Side-chain swaps in a nanobody designed against a PqqD family chaperone

The target was a lasso peptide biosynthesis PqqD family chaperone from Actinomycetes.

Target sequence: MPAQLRPDVTLTPTDDGAVLLDERSGRYYQLNRTALLVLRSLLDGRTAEETAADLSARHPVTADRARADVDRLHETLRTAGLVTGGPGAGGPAGTGAGTAG

Starting nanobody (VHH), numbered sequentially rather than by an antibody scheme: QVQLVETGGGLVQPGGSLRLSCTASGFTISEWSTYWVRQAPGKGLEWLSGISGGSGATSYARSVKGRFTISRDNAKNTLYLQMNSLQPDDTAVYFCVKALLRGSGYLGLLYWGQGTQVTVSS

Here is the predicted structure of the unmutated complex.
Amino acid sequence: MPAQLRPDVTLTPTDDGAVLLDERSGRYYQLNRTALLVLRSLLDGRTAEETAADLSARHPVTADRARADVDRLHETLRTAGLVTGGPGAGGPAGTGAGTAG
Amino acid sequence: QVQLVETGGGLVQPGGSLRLSCTASGFTISEWSTYWVRQAPGKGLEWLSGISGGSGATSYARSVKGRFTISRDNAKNTLYLQMNSLQPDDTAVYFCVKALLRGSGYLGLLYWGQGTQVTVSS
Repeated sequence: MPAQLRPDVTLTPTDDGAVLLDERSGRYYQLNRTALLVLRSLLDGRTAEETAADLSARHPVTADRARADVDRLHETLRTAGLVTGGPGAGGPAGTGAGTAG
Repeated sequence: QVQLVETGGGLVQPGGSLRLSCTASGFTISEWSTYWVRQAPGKGLEWLSGISGGSGATSYARSVKGRFTISRDNAKNTLYLQMNSLQPDDTAVYFCVKALLRGSGYLGLLYWGQGTQVTVSS
């Protein structure tokens, strides 16, 4: 399933990216333009692979690095309680110990 | 859990000085980039200053360069903003901000503290 903002989280675009407000906690988070593009790609249901391809086309990073960066951003947003679901959300909070290669 | 608590705001006369503190918990302040940002009444957000994780390299917006100094005390896990030569248009809520990502300069995700009010008035 696509990534989703939690209902209490508001995304407000700005000239330089976006602001996320967690209305439940009163916490503010700011994304730059590139992080916003990644977030929107995931919210639109694009795969982490598709999203990483866009990053590596725009920045001097390898495809493997771009994919790791997308996964890290996604997991950071999930851990902060801003996003649910998305690519690799097959287990509770990604707590599958002993898997990963 | 990451927590940032700003203190040291208050009322100050034009030309005065004030030092803001931001006490961090849930992370080691020297390992992450942190920033000061303000929002004046009815205005947008204005980035002021930053200090990088690791190296401690500092940077400043033109509007505050020479008047404001960012620093940190790693033993107290605390970020500071020394503000000198304050003027009425420095009146704002001042926020301490932490980067939530490192090692990828092209992706920015920032967490914001609750803010502290600074009022510069005669």

All structures and binding effects described here were inferred by computation, not observed in experiments.

The first swap, L101N in the binder's CDR3 loop, was predicted to be strongly unfavorable for binding relative to the starting design. Leucine had rested against R72, L73 and T76 on a target helix, and with asparagine the complex could not be modelled reliably. A small polar amide was probably a poor substitute for hydrocarbon on this patch.

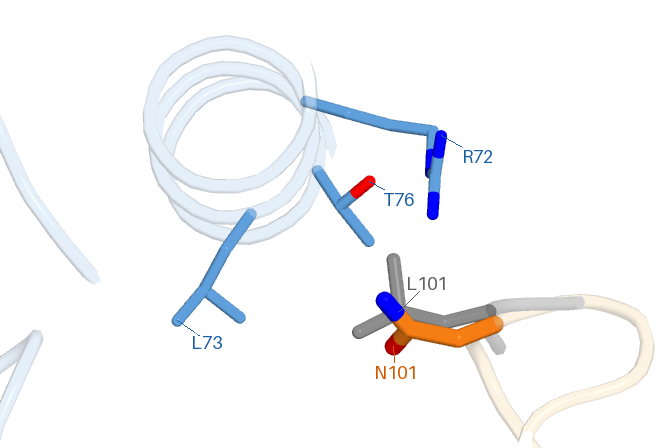
L101N is overlaid on the earlier design's pose, with the old side chain in gray, the new one in orange and target residues R72, L73 and T76 in blue. Only one of the repeated predictions is pictured each time, with dashes for its possible hydrogen bonds; the text goes by what most predictions agree on, which may be fewer bonds.

Under Y106D, the predicted affinity fell sharply. The tyrosine had lain among target residues T34, L55, H59, V61 and D69, and had formed a hydrogen bond to D69. The variant had no dependable binding geometry. Aspartate removed the ring and would have brought a negative charge near the acidic D69, either of which could have hurt.

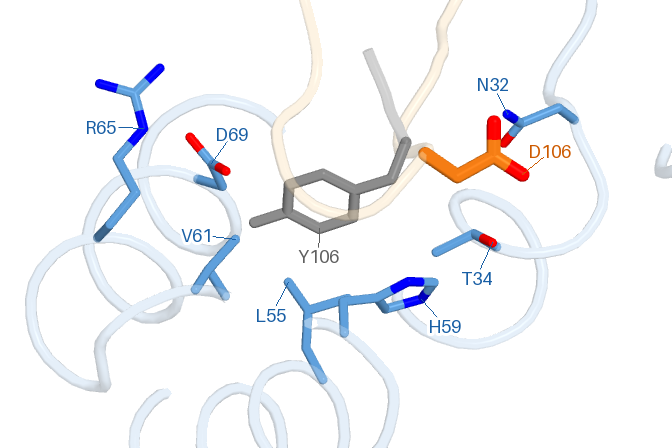
Y106D is shown with target residues N32, T34, L55, H59, V61, R65 and D69.

G108L improved the computed affinity over the starting design. Glycine had held target N32 through backbone hydrogen bonds alone. Leucine kept those bonds and also laid its side chain against N32, so the gain plausibly came from covering more surface without disturbing the backbone pairing. This variant became the current lead.

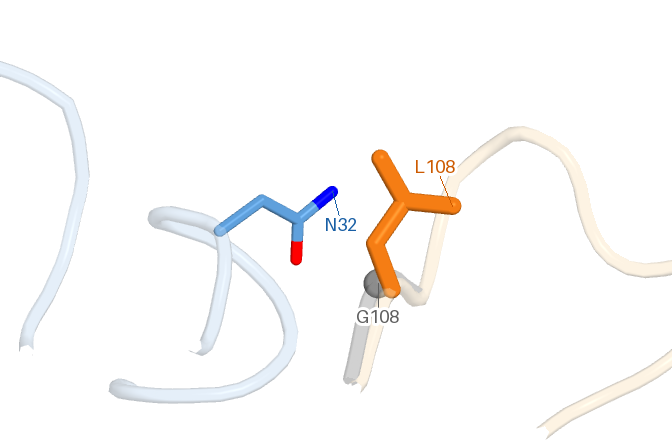
G108L is shown beside target residue N32.

L107H, within the same loop, was predicted to strongly disfavor binding compared with the current lead. Leucine had fitted against T34, A35 and D69, all in helical parts of the target, and the histidine variant could not be placed with confidence. A rigid, polar ring probably suited this space less well than an aliphatic side chain.

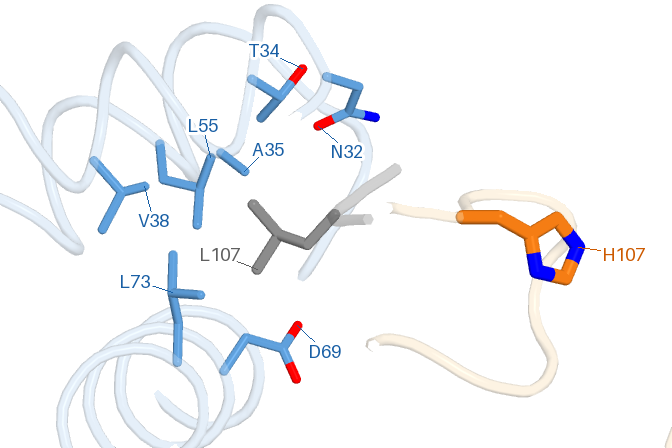
L107H is overlaid on the earlier pose, among target residues including T34, A35 and D69.

Between the current lead and the R102K variant, neither was clearly the better predicted binder. The binder's arginine had only grazed target R72, and lysine made no lasting contact. Exchanging one positive side chain for another at the margin of the interface apparently mattered little, and the swap was not kept.

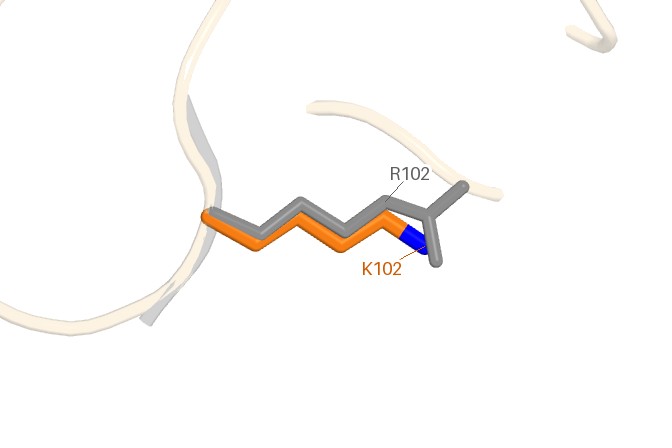
R102K is shown with no target residue near enough to be drawn.

With L110Y in place, modelled binding was stronger than for the current lead. Both residues formed a backbone hydrogen bond with the backbone of Q30, in a target strand. Leucine had also leaned against Q30, whereas tyrosine did not, so the contacts did not explain the gain. The current lead now carried G108L+L110Y.

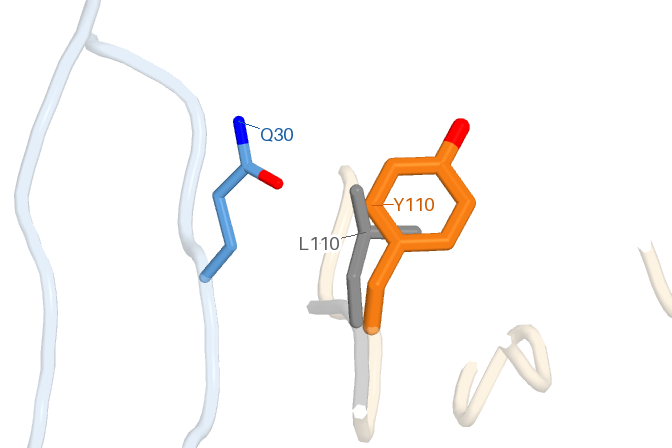
L110Y is shown beside target residue Q30.

L101D was computed to be highly unfavorable for binding. Aspartate kept none of the leucine's contacts with target R72, L73 and T76, and formed no steady salt bridge to R72. Elsewhere, binder L107 gained contact with target V38 and L55, while binder V2 lost its backbone hydrogen bond to target R27. Together with L101N, this suggested that position 101 needed nonpolar surface, even beside a charged target residue.

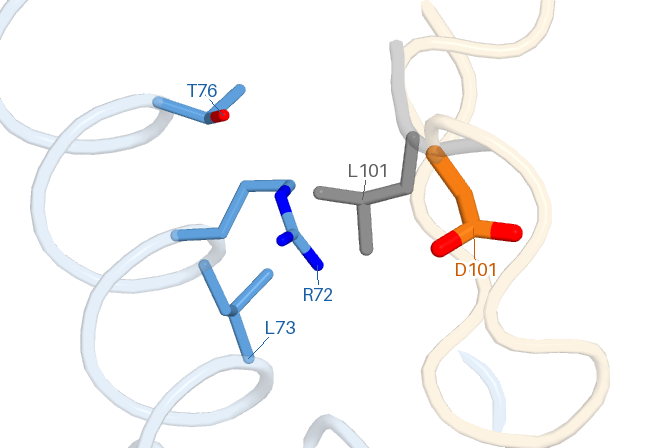
L101D is shown with target residues R72, L73 and T76.

Under Y110N, the expected affinity dropped far below that of the current lead. Asparagine preserved the backbone pairing with target Q30 and even added a hydrogen bond to that residue, so lost contacts could not account for the result. An added hydrogen bond need not help, since polar groups must give up water to form it.

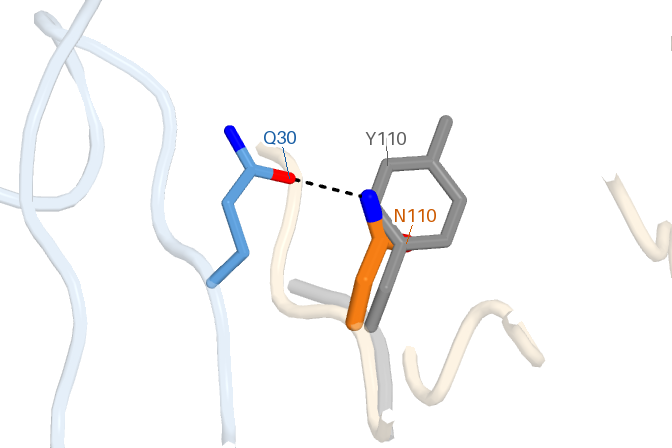
Y110N is shown beside target residue Q30.

Y106H diminished the predicted affinity relative to the current lead. Histidine retained the backbone hydrogen bond to target N32 and the contact with V61, and newly touched P60, while binder L107 picked up target L73. However, the tyrosine's contacts with target T34, L55, H59 and D69 disappeared, including the hydrogen bond to D69. The smaller ring seemed to fill only part of the site.

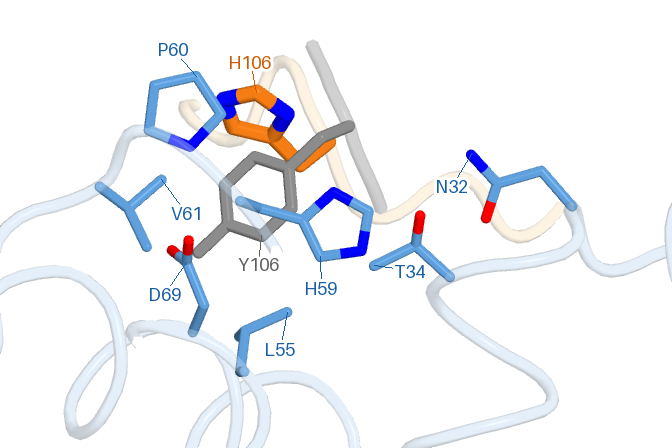
Y106H is shown with target residues N32, T34, L55, H59, P60, V61 and D69.

L107H, this time made in the G108L+L110Y background, strongly disfavored binding in the prediction. Leucine had still been seated against target T34, A35 and D69, and histidine again left the binder without a reliable placement. The swaps acquired nearby had evidently not made this position more tolerant of it.

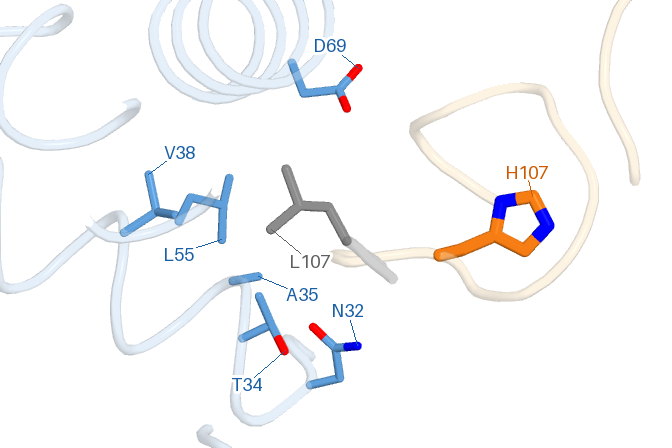
L107H is overlaid on the pose of the current lead, with target residues N32, T34, A35, V38, L55 and D69.

Of the current lead and the L109Y variant, the current lead was by far the better predicted binder. Leucine had nestled between L31 on a target strand and L73, T76 and L77 on a target helix. No trustworthy complex emerged with tyrosine. This largely hydrophobic pocket probably lacked room for a longer side chain ending in a hydroxyl.

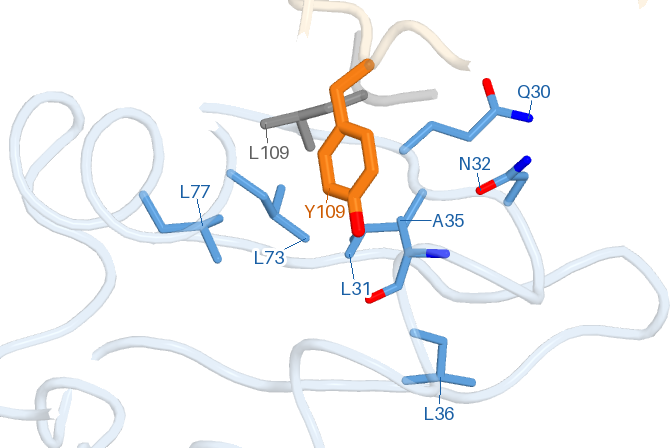
L109Y is overlaid on the earlier pose, among target residues including L31, L73 and L77.

With Y106G in place, computed binding was much weaker than for the current lead. The backbone hydrogen bond to target N32 survived, but all the tyrosine's side-chain contacts vanished, and binder L101 lost touch with target T76. Binder S104 gained contact with target R65, and binder S104 and G105 made backbone hydrogen bonds to target D69. These adjustments apparently could not make up for the missing side chain.

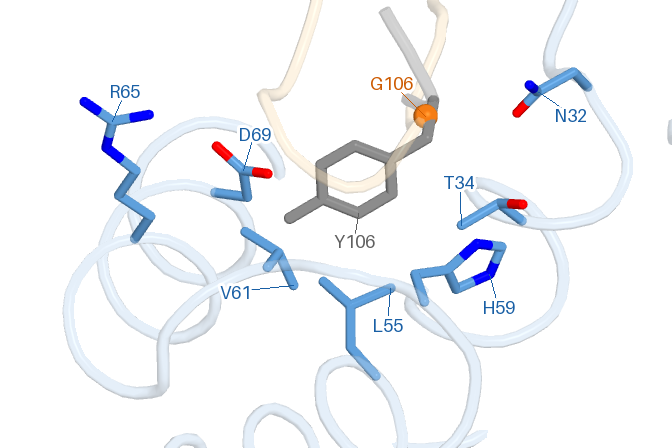
Y106G is shown with target residues N32, T34, L55, H59, V61, R65 and D69.

L100V was predicted to be very unfavorable for binding. Leucine had spanned target Y29 and T76, whereas valine lost Y29 and only brushed T76. Both side chains are hydrophobic, so the likely problem was reach: valine is shorter and branches closer to the backbone.

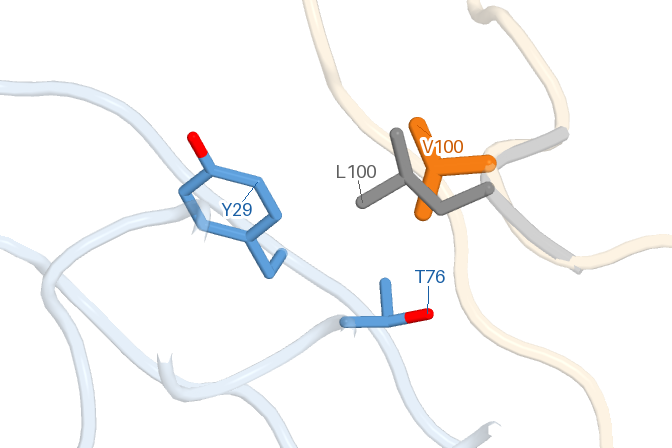
L100V is shown with target residues Y29 and T76.

Under G103Q, the modelled affinity hardly moved. Glycine and glutamine made the same backbone hydrogen bond to target R65, and the new side chain added no contact. The position seemed to act through its main chain, and the current lead kept its glycine.

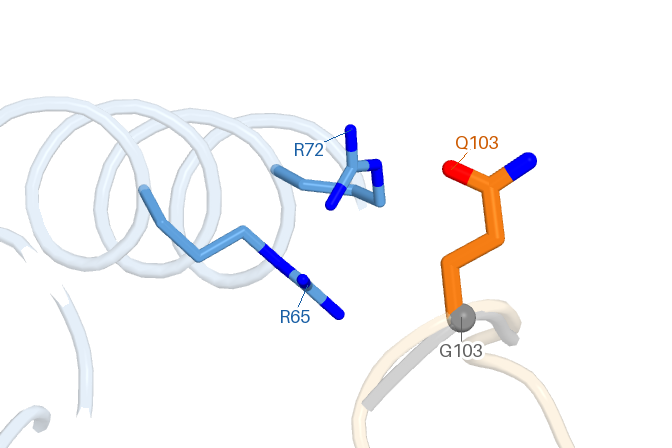
G103Q is shown with target residues R65 and R72.

Y110V greatly diminished the predicted affinity versus the current lead. Valine maintained the backbone pairing with target Q30 and added side-chain contact there, so the contacts again offered no explanation. With tyrosine ahead of leucine, and both asparagine and valine far behind tyrosine, a tentative reading was that bulk at position 110 helped support the loop's shape.

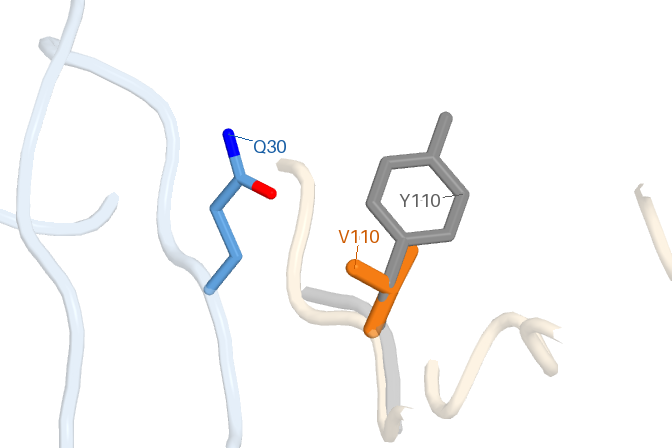
Y110V is shown beside target residue Q30.

Y106F, within CDR3, was predicted to strongly disfavor binding to the target. The swap removed only the hydroxyl, yet the binding geometry became uncertain. This pointed to a role for the tyrosine's hydrogen bond to target D69. That bond was probably not the whole explanation, because histidine had also lost it and suffered less.

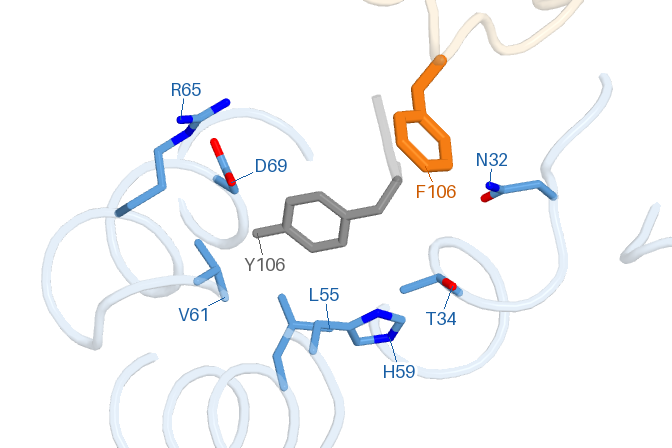
Y106F is overlaid on the earlier pose, among target residues including T34, L55, H59, V61 and D69.

Of the current lead and the Y111F variant, the better predicted binder was the variant. Tyrosine had lain against target R27 and Y29 and formed a hydrogen bond to R27. Phenylalanine gave up the bond but stayed against both residues. The ring thus appeared to be the useful part, and the hydroxyl may have cost more to desolvate than it returned. The swap was kept.

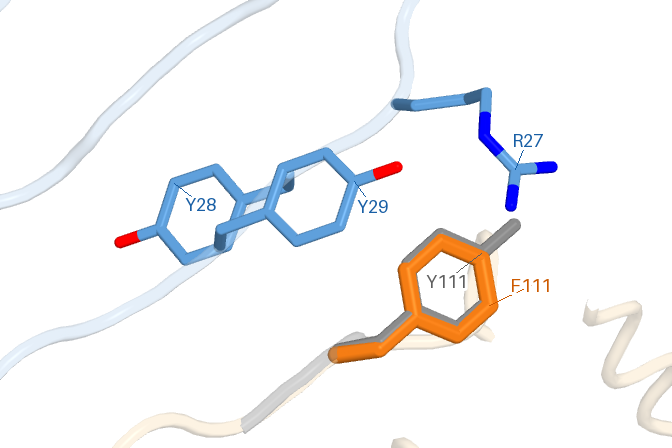
Y111F is shown with target residues R27, Y28 and Y29.

The best design of the series carried G108L+L110Y+Y111F. It was predicted to bind far better than the starting design, and its interface was modelled with confidence.

Final sequence: QVQLVETGGGLVQPGGSLRLSCTASGFTISEWSTYWVRQAPGKGLEWLSGISGGSGATSYARSVKGRFTISRDNAKNTLYLQMNSLQPDDTAVYFCVKALLRGSGYLLLYFWGQGTQVTVSS

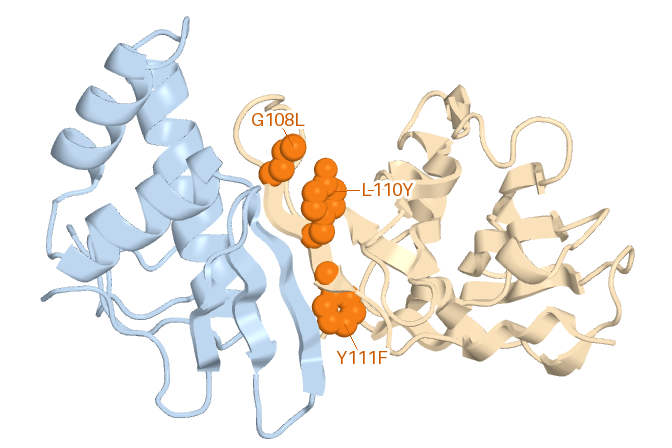
The final complex is shown with the target in pale blue, the binder in pale orange and the side chains changed by G108L+L110Y+Y111F as orange spheres.

Overall, the predictions favored a binder that paired its backbone with a target strand and set nonpolar side chains against that strand and the neighboring helices. Binder positions 108 and 110 in CDR3, with framework W112, supplied the pairing to target N32, Q30 and Y28, respectively. Leucine was preferred at binder position 100 against target Y29, at 101 against R72, L73 and T76, at 107 against T34, A35 and D69, at 108 against N32, and at 109 in the pocket formed by L31, L73, T76 and L77.

The aromatic preferences depended on the site. The predictions favored tyrosine at binder position 106, with its hydroxyl reaching target D69, tyrosine at 110 for reasons the contacts left open, and phenylalanine at 111 against target R27 and Y29. Binder positions 102 and 103 tolerated the swaps tried without benefiting. The changes to avoid, by these predictions, were polar side chains at 101 or 107, small ones at 100 or 110, a large polar ring at 109, and any of the tested replacements for Y106, even one as conservative as phenylalanine.